The target is small ribosomal subunit protein bS16.

Target sequence: MALKIRLTRIGSRHRPFFRLVVVDSRARRDGRSVSILGYYNPLAQPHQLKIHQEAVLDWLSKGAQPTETVRSLLKQTGVWKRYQLQKEGKPAEEIEQQVAQTLEKMKARVEADVASAAAKKAARTTQPAPSEAPSQDETSEAASA

Starting binder sequence: HRFFFRSFREIKRSFSRQYFRHFREFDRELIERFREFRRSYRSAPRREREELYRELQRELNELFRELDEELDRAYERFQARLQNFREYYLRHRQ

Predicted starting complex, target first:
């Protein structure tokens, strides 16, 4: 596949900031993008992500292949779901409904995860601070992300 | 009457041009902010570097906010023009 959608770094190694771009993988090595499709700042809280949705959908329909990282960002914004439904030939009203449902579910899950993490932190903060308490085995914190 | 379809296409092209124009302006501001940050960072004592990061993030937040506002205004104008065009076309199709 000649067309790719990928991130290119603007920031430094320690403070990355990215453009979302489409490139022709067979193009000359000057690294010039065909078009800029958005911007991503992973260090902001909340993360800052701006995507030109219609342009991304157009390039995807032309066969552009997103990298794994870009695909993840497109899923987070609902653009990937919209693309899949468009490919299935769903009517526009159904696409908007399903994308909205998907985004709402993701938002609710994120809010629940944040609330759970805050509750755990609050519980730790309210405990008296012995010089060192033995840790108890709630070892699966990695599964809560 | 056939000229109405040309007008619809022009409305879409005008929106796309505005959108990409705002992206280009945003990109220029980003590059300048990162360039200024790097110059300040190289010459700063270690203690001041954390504040330089915070200043950069505040500037980026403002640039994103401004971009969002400009794109929202462009989109609102685009939608209004589409609605006006649709109503005019239907009214004068007789």
């Amino acid at each position: 596949m000649a067309l790719k959608i990928r991130l290119t770094r603007i920031g430094s190694r320690h403070r990355p900031f990215f453009r979302l771009v489409v490139v022709d993988s067979r193009a000359r090595r000057d690294g010039r993008s065909v078009s800029i499709l958005g911007y991503y700042n992973p260090l902001a809280q909340p993360h800052q992500l701006k995507i030109h949705q219609e342009a991304v959908l157009d390039w995807l329909s032309k066969g552009a292949q997103p990298t794994e990282t870009v695909r993840s960002l497109l899923k987070q914004t609902g653009v990937w779901k919209r693309y899949q439904l468009q490919k299935e030939g769903k009517p526009a009203e159904e696409i908007e409904q399903q994308v909205a449902q998907t985004l709402e579910k993701m938002k609710a899950r994120v809010e629940a995860d944040v609330a759970s993490a805050a509750a755990k932190k609050a519980a730790r903060t309210t405990q008296p601070a012995p010089s060192e308490a033995p840790s108890q085995d709630e070892t699966s914190e990695a599964a809560s992300a | 009457h056939r000229f109405f379809f040309r007008s619809f296409r022009e409305i879409k092209r005008s929106f796309s041009r505005q959108y990409f124009r705002h992206f280009r302006e945003f990109d220029r501001e980003l590059i300048e902010r990162f360039r200024e940050f790097r110059r300040s960072y190289r010459s700063a004592p270690r203690r001041e570097r954390e504040e330089l990061y915070r200043e950069l993030q505040r500037e980026l937040n403002e640039l994103f906010r401004e971009l969002d506002e400009e794109l929202d205004r462009a989109y609102e104008r685009f939608q209004a023009r589409l609605q006006n065009f649709r109503e005019y076309y239907l009214r004068h199709r007789q």

Every structure here, like every gain, loss or tie, is computed rather than measured.

## Step 1: N61E

Problem: In the starting design, our first baseline, binder Asn61 hydrogen-bonds to target Gln48. True or false: N61E would boost affinity.

Solution: True; predicted affinity rises sharply, and this becomes the baseline. Glu61 lies against target Ala44 and Gln48, with a backbone hydrogen bond to the latter, while binder Phe64 gains target Leu49 and Lys50. The longer side chain may seat the second helix better.

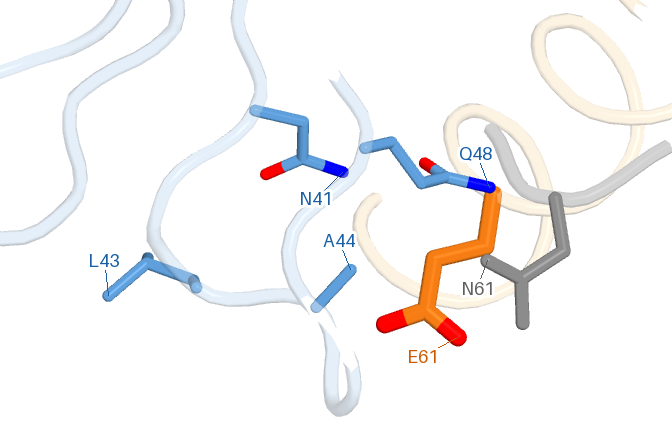
N61E near target Ala44 and Gln48, with the old side chain gray, the new one orange and target residues blue. The close-ups each come from a single predicted structure, whose polar contacts are dashed; the text counts only contacts that most of the models share.

## Step 2: F23Y

Problem: Binder Phe23 nestles against target Ile36, Leu37, Gly38, Tyr39 and His52. Would F23Y give a stronger or weaker binder?

Solution: Much weaker, by prediction, so the baseline stays. No reliable binding arrangement emerges. The added hydroxyl may lack room or a hydrogen-bond partner.

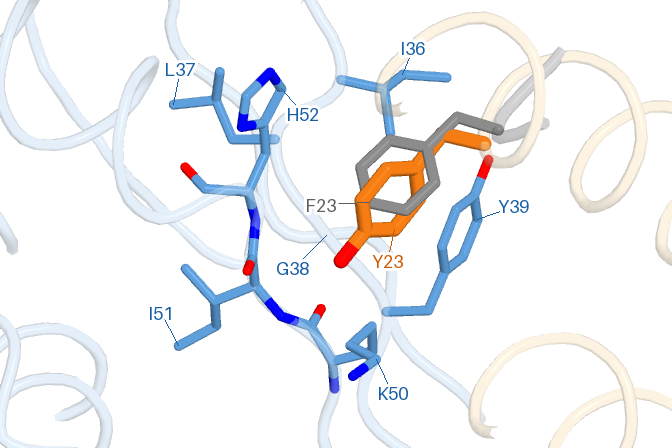
F23Y overlaid on the earlier pose, beside target Leu37, Tyr39 and His52.

## Step 3: F34T

Problem: Binder Phe34 covers target Ile10, Gly11 and Phe17. What does F34T do to the strength of the complex?

Solution: It greatly weakens the modelled complex and is dropped. The binder's placement becomes uncertain; threonine is probably too small and polar to cover this greasy patch.

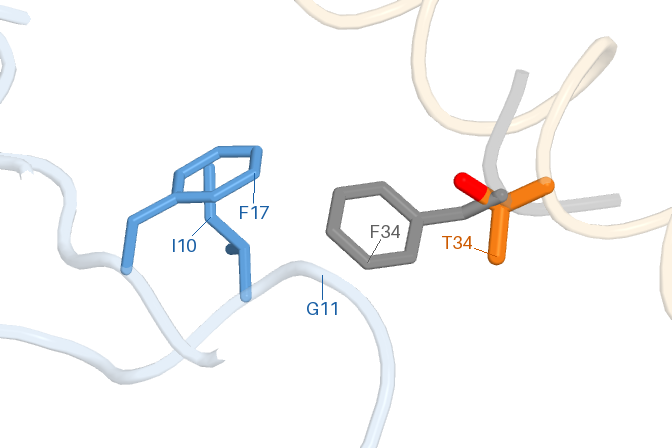
F34T beside target Ile10, Gly11 and Phe17.

## Step 4: D27S+F64H

Problem: Binder Asp27 forms a salt bridge with target Arg19 and a hydrogen bond with Tyr39. Binder Phe64 touches target Phe17, Tyr39, Asn41 and Gln48 through Lys50. Would D27S+F64H make the binder better?

Solution: Probably not; it looks far worse, with no dependable docking, and the baseline stands. Losing the charge pair or making the ring polar could each be responsible.

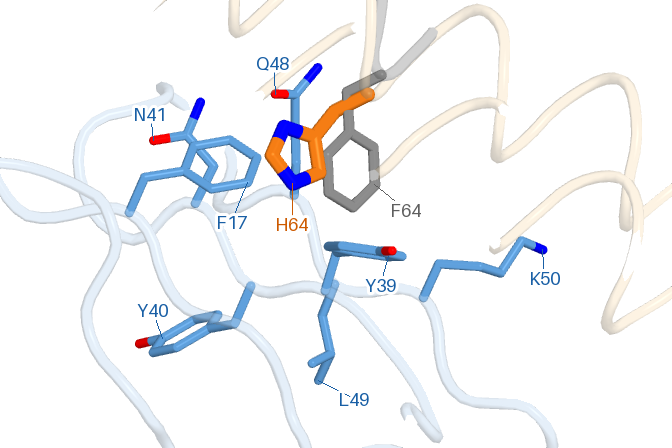
F64H overlaid on the earlier pose, near target Phe17, Tyr39 and Gln48.

## Step 5: Y53L

Problem: Binder Tyr53 rests against target Arg15. True or false: Y53L would raise affinity.

Solution: False; predicted affinity stays level, and the baseline is unchanged. Leu53 still meets target Arg15, now joined by binder Leu56, suggesting that this contact needs no aromatic ring.

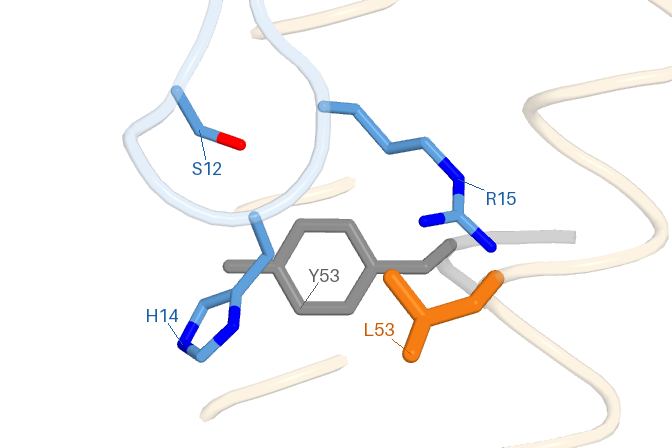
Y53L near target Ser12, His14 and Arg15.

## Step 6: E50Q

Problem: Binder Glu50 makes a salt bridge with target Arg15. With E50Q, would you call the binder stronger or weaker?

Solution: Neither; expected binding is comparable, so Glu50 stays. Gln50 has no lasting target contact. Perhaps water competes for the bridge, leaving it worth little.

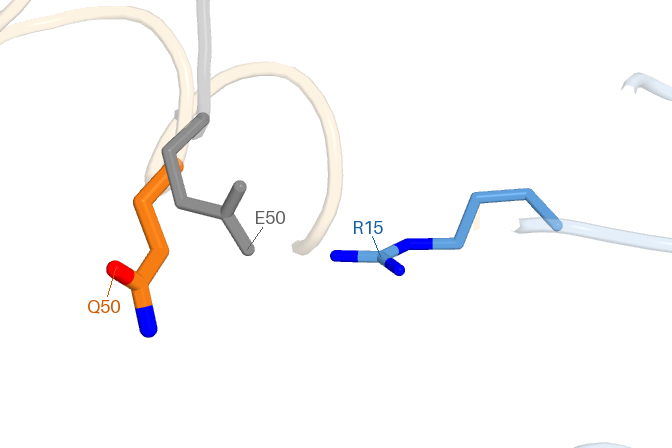
E50Q beside target Arg15.

## Step 7: L71T+D72N

Problem: Binder Leu71 leans on target Lys50, and binder Asp72 pairs with that lysine's charge. What does L71T+D72N do to the complex?

Solution: It strengthens the predicted complex, and both swaps enter the baseline. Thr71 and Asn72 each hydrogen-bond to target Lys50, which also touches binder Phe23 and Leu67 now. Polar partners for its tip and nonpolar ones for its stem may suit lysine, though neither swap can be credited alone.

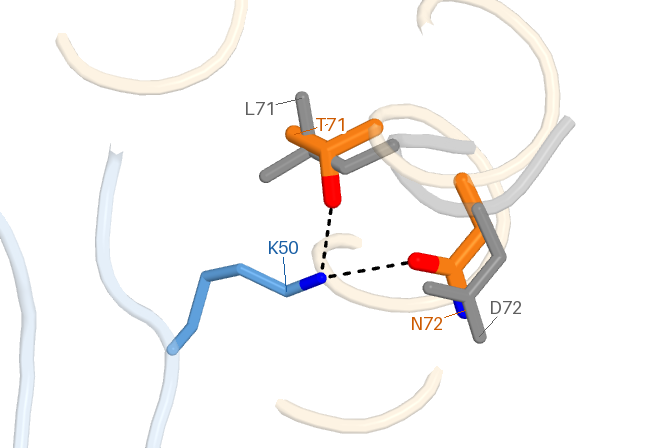
L71T+D72N around target Lys50.

## Step 8: D27V

Problem: Binder Asp27 still bonds to target Arg19 and Tyr39. Would D27V improve the binder?

Solution: Probably not; it looks far worse and is discarded. The model finds no convincing fit. Valine offers neither charge nor a side-chain hydrogen bond, so these polar links probably matter, consistent with step 4.

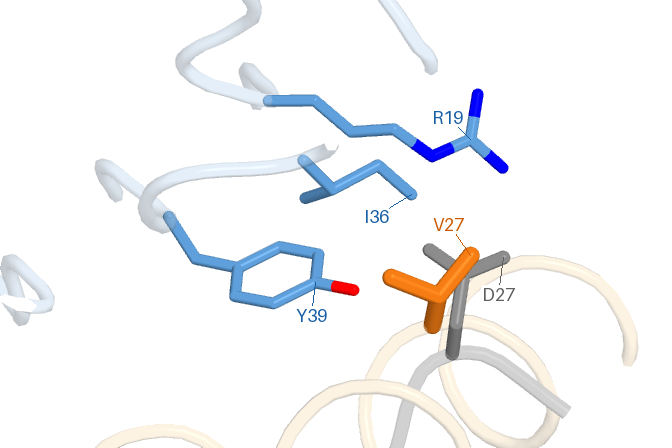
D27V overlaid on the earlier pose, near target Arg19, Ile36 and Tyr39.

## Step 9: Y19W+F64T

Problem: Binder Tyr19 touches target His52 and hydrogen-bonds to the Ile51 backbone. Binder Phe64 spans target Phe17, Tyr39, Asn41 and Gln48 through Lys50. True or false: Y19W+F64T would boost affinity.

Solution: False; computed affinity falls steeply, and the baseline holds. The binder shifts, with Trp19 against target Lys50, Ile51 and His52 but lacking the hydrogen bond. Thr64 retains only target Phe17 and Tyr39. Losing the central ring is a plausible cause, although Trp19 may contribute.

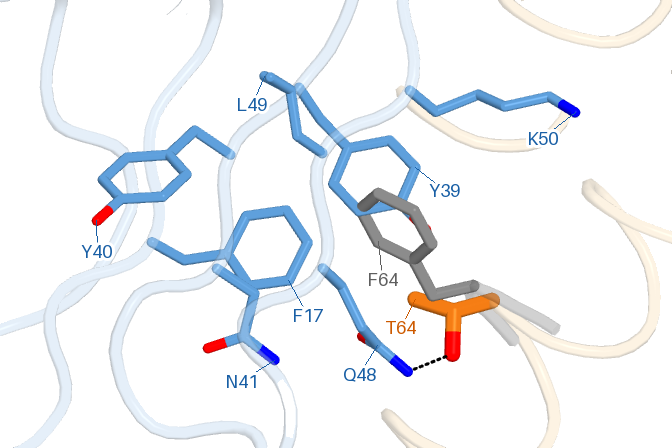
F64T among target Phe17, Tyr39, Asn41 and Lys50.

## Step 10: S16F

Problem: Binder Ser16 only grazes target His52. Would S16F give a stronger or weaker binder?

Solution: Stronger, by prediction, making this the baseline. Phe16 lies across target His52, Glu54 and Ala55. Binder Phe15 also reaches target His52, and binder Lys12 gains a salt bridge to target Asp58. The ring likely covers surface that serine leaves open.

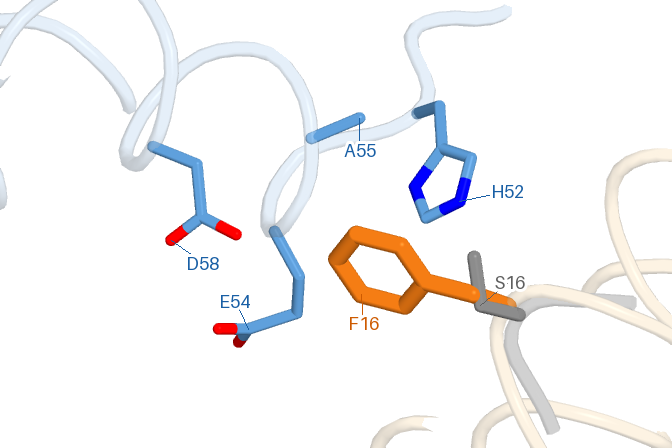
S16F near target His52, Glu54, Ala55 and Asp58.

## Step 11: F23H+L30V

Problem: Binder Phe23 contacts target Ile36 through Tyr39, Lys50 and His52; binder Leu30 meets target Ile10, Phe17 and Tyr39. What does F23H+L30V do to the complex?

Solution: It weakens predicted binding severely, so neither swap is kept. No trustworthy arrangement appears. A more polar ring and a shorter side chain could both erode hydrophobic packing.

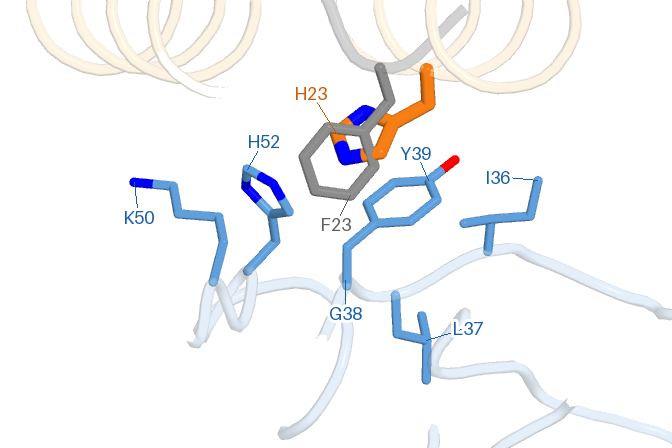
F23H beside target Leu37, Tyr39 and His52.

## Step 12: L30N+R65T

Problem: Binder Leu30 sits among target Ile10, Phe17 and Tyr39, while binder Arg65 just brushes target Gln48. Would L30N+R65T make the binder better?

Solution: Probably not; it looks far worse, and the baseline remains. The binder's position is unresolved. A polar amide in a greasy patch is the likelier culprit, but the swaps are not tested separately.

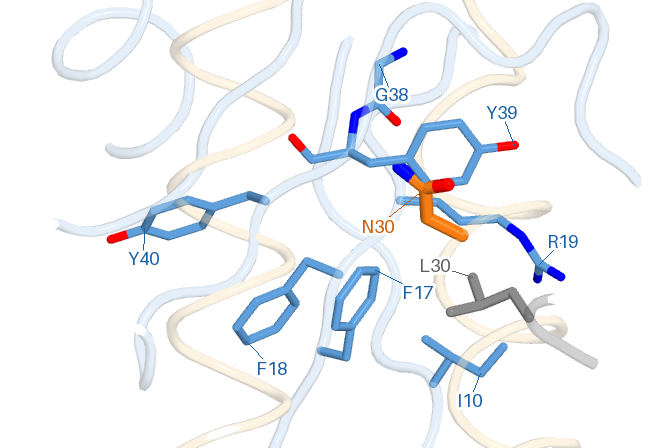
L30N overlaid on the earlier pose, near target Ile10, Phe17 and Tyr39.

## Step 13: F15T+F23L

Problem: Binder Phe15 touches target His52 and Glu54, and binder Phe23 lies along target Ile36 through Tyr39, Lys50 and His52. True or false: F15T+F23L would raise affinity.

Solution: False; expected affinity plunges, and both phenylalanines stay. The variant cannot be placed reliably. Position 23 may need a flat ring as well as hydrophobicity, though losing Phe15 could also hurt.

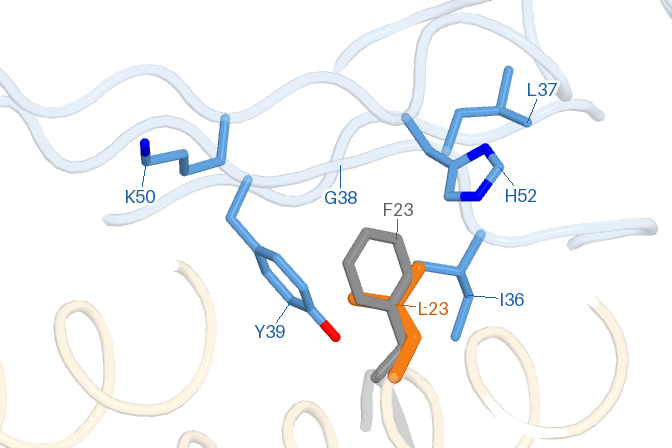
F23L beside target Ile36, Tyr39 and His52.

## Step 14: F16W+F20Y

Problem: Binder Phe16 and Phe20 both contact target His52 and Ala55, and Phe16 also meets target Glu54. Would F16W+F20Y give a stronger or weaker binder?

Solution: Weaker, as modelled, so the baseline stays. Trp16 keeps its partners, but Tyr20 loses target Ala55. Binder Phe15 loses target His52 and Glu54, and binder Lys12 loses its salt bridge. The bulkier side chains may displace their neighbours.

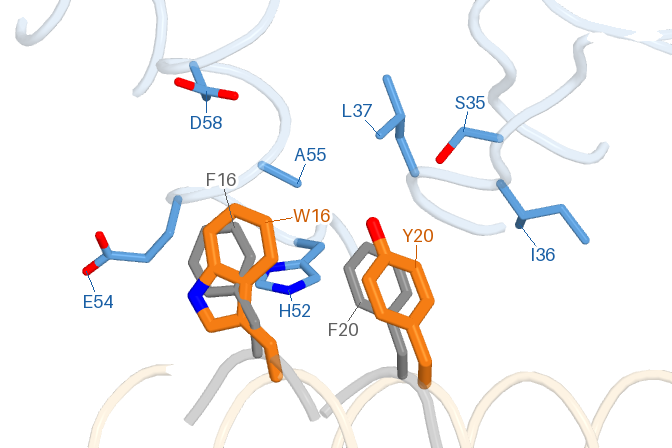
F16W+F20Y near target His52, Glu54, Ala55 and Asp58.

## Step 15: K12I+F34Q

Problem: Binder Lys12 pairs with target Asp58, and binder Phe34 covers target Ile10, Gly11 and Phe17. What does K12I+F34Q do to the complex?

Solution: It greatly weakens the computed complex and is set aside. Ile12 makes no consistent contact, and Gln34 merely skims target Ile10 and Gly11. Step 3 suggests that losing Phe34 could suffice, though the broken salt bridge may add to the cost.

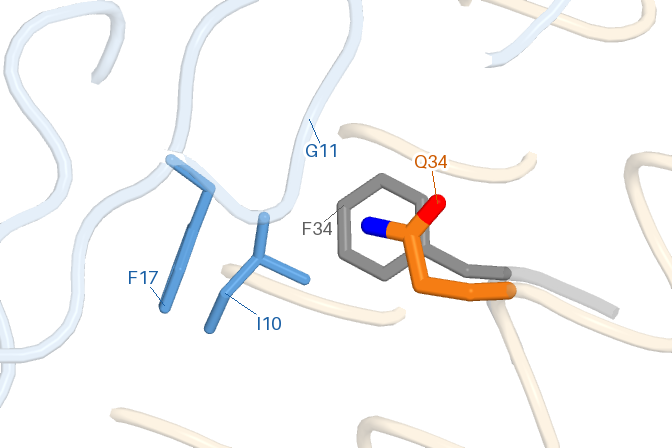
F34Q beside target Ile10, Gly11 and Phe17.

## Step 16: Q57V

Problem: Binder Gln57 hydrogen-bonds to target Asn41 and touches Leu43. Would Q57V improve the binder?

Solution: Probably not; it looks unchanged, and Gln57 is retained. Val57 still meets target Leu43, so the hydrogen bond appears dispensable.

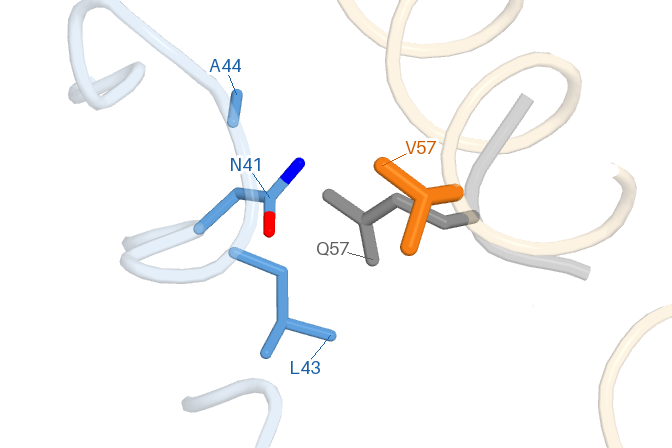
Q57V near target Asn41, Leu43 and Ala44.

## Step 17: L60I+T71E

Problem: Binder Leu60 rests on target Phe17, and binder Thr71 hydrogen-bonds to target Lys50. True or false: L60I+T71E would boost affinity.

Solution: False; predicted affinity drops heavily, leaving the baseline in place. Without a credible bound structure, contacts cannot explain why. Isoleucine's branching may fit poorly, or glutamate may disturb the arrangement around target Lys50.

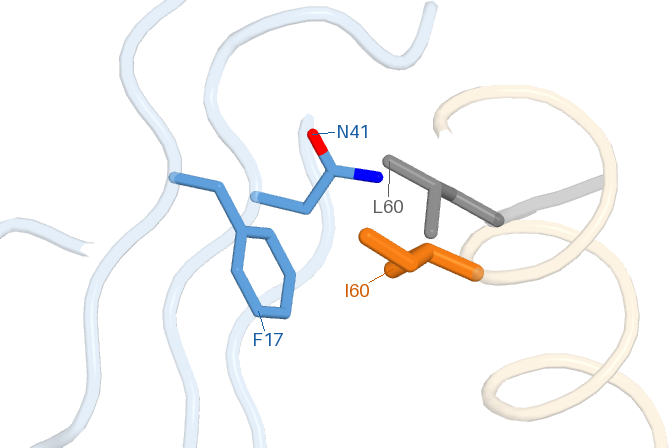
L60I beside target Phe17 and Asn41.

## What the predictions favor

The best design carries S16F+N61E+L71T+D72N and is predicted to bind far better than the start.

Final sequence: HRFFFRSFREIKRSFFRQYFRHFREFDRELIERFREFRRSYRSAPRREREELYRELQRELEELFRELDEETNRAYERFQARLQNFREYYLRHRQ

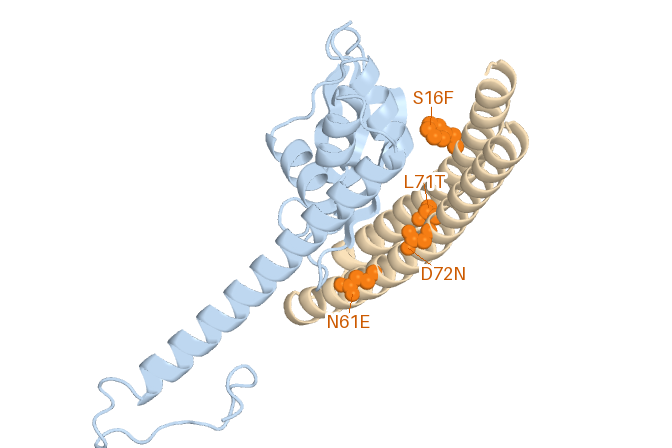
The final complex, with the target pale blue, the binder pale orange and changed side chains as orange spheres.

The predictions favor a hydrophobic core: binder Phe23 against target Ile36 through Tyr39, and binder Phe34 over target Ile10 and Phe17. Binder Leu30 and Phe64 probably belong to it too, though they change only in paired swaps. Beside this core, binder Asp27 supplies a favored carboxylate for target Arg19 and Tyr39.

Farther out, the models prefer glutamate at binder position 61 by target Gln48, phenylalanine at 16 by target His52, and the neutral polar pair at 71 and 72 around target Lys50. Binder positions 50, 53 and 57 tolerate the swaps tried.

The predictions argue against shrinking core side chains or making them polar, removing the charge at 27, and enlarging 16 and 20 together. At position 23, even an added hydroxyl is disfavored.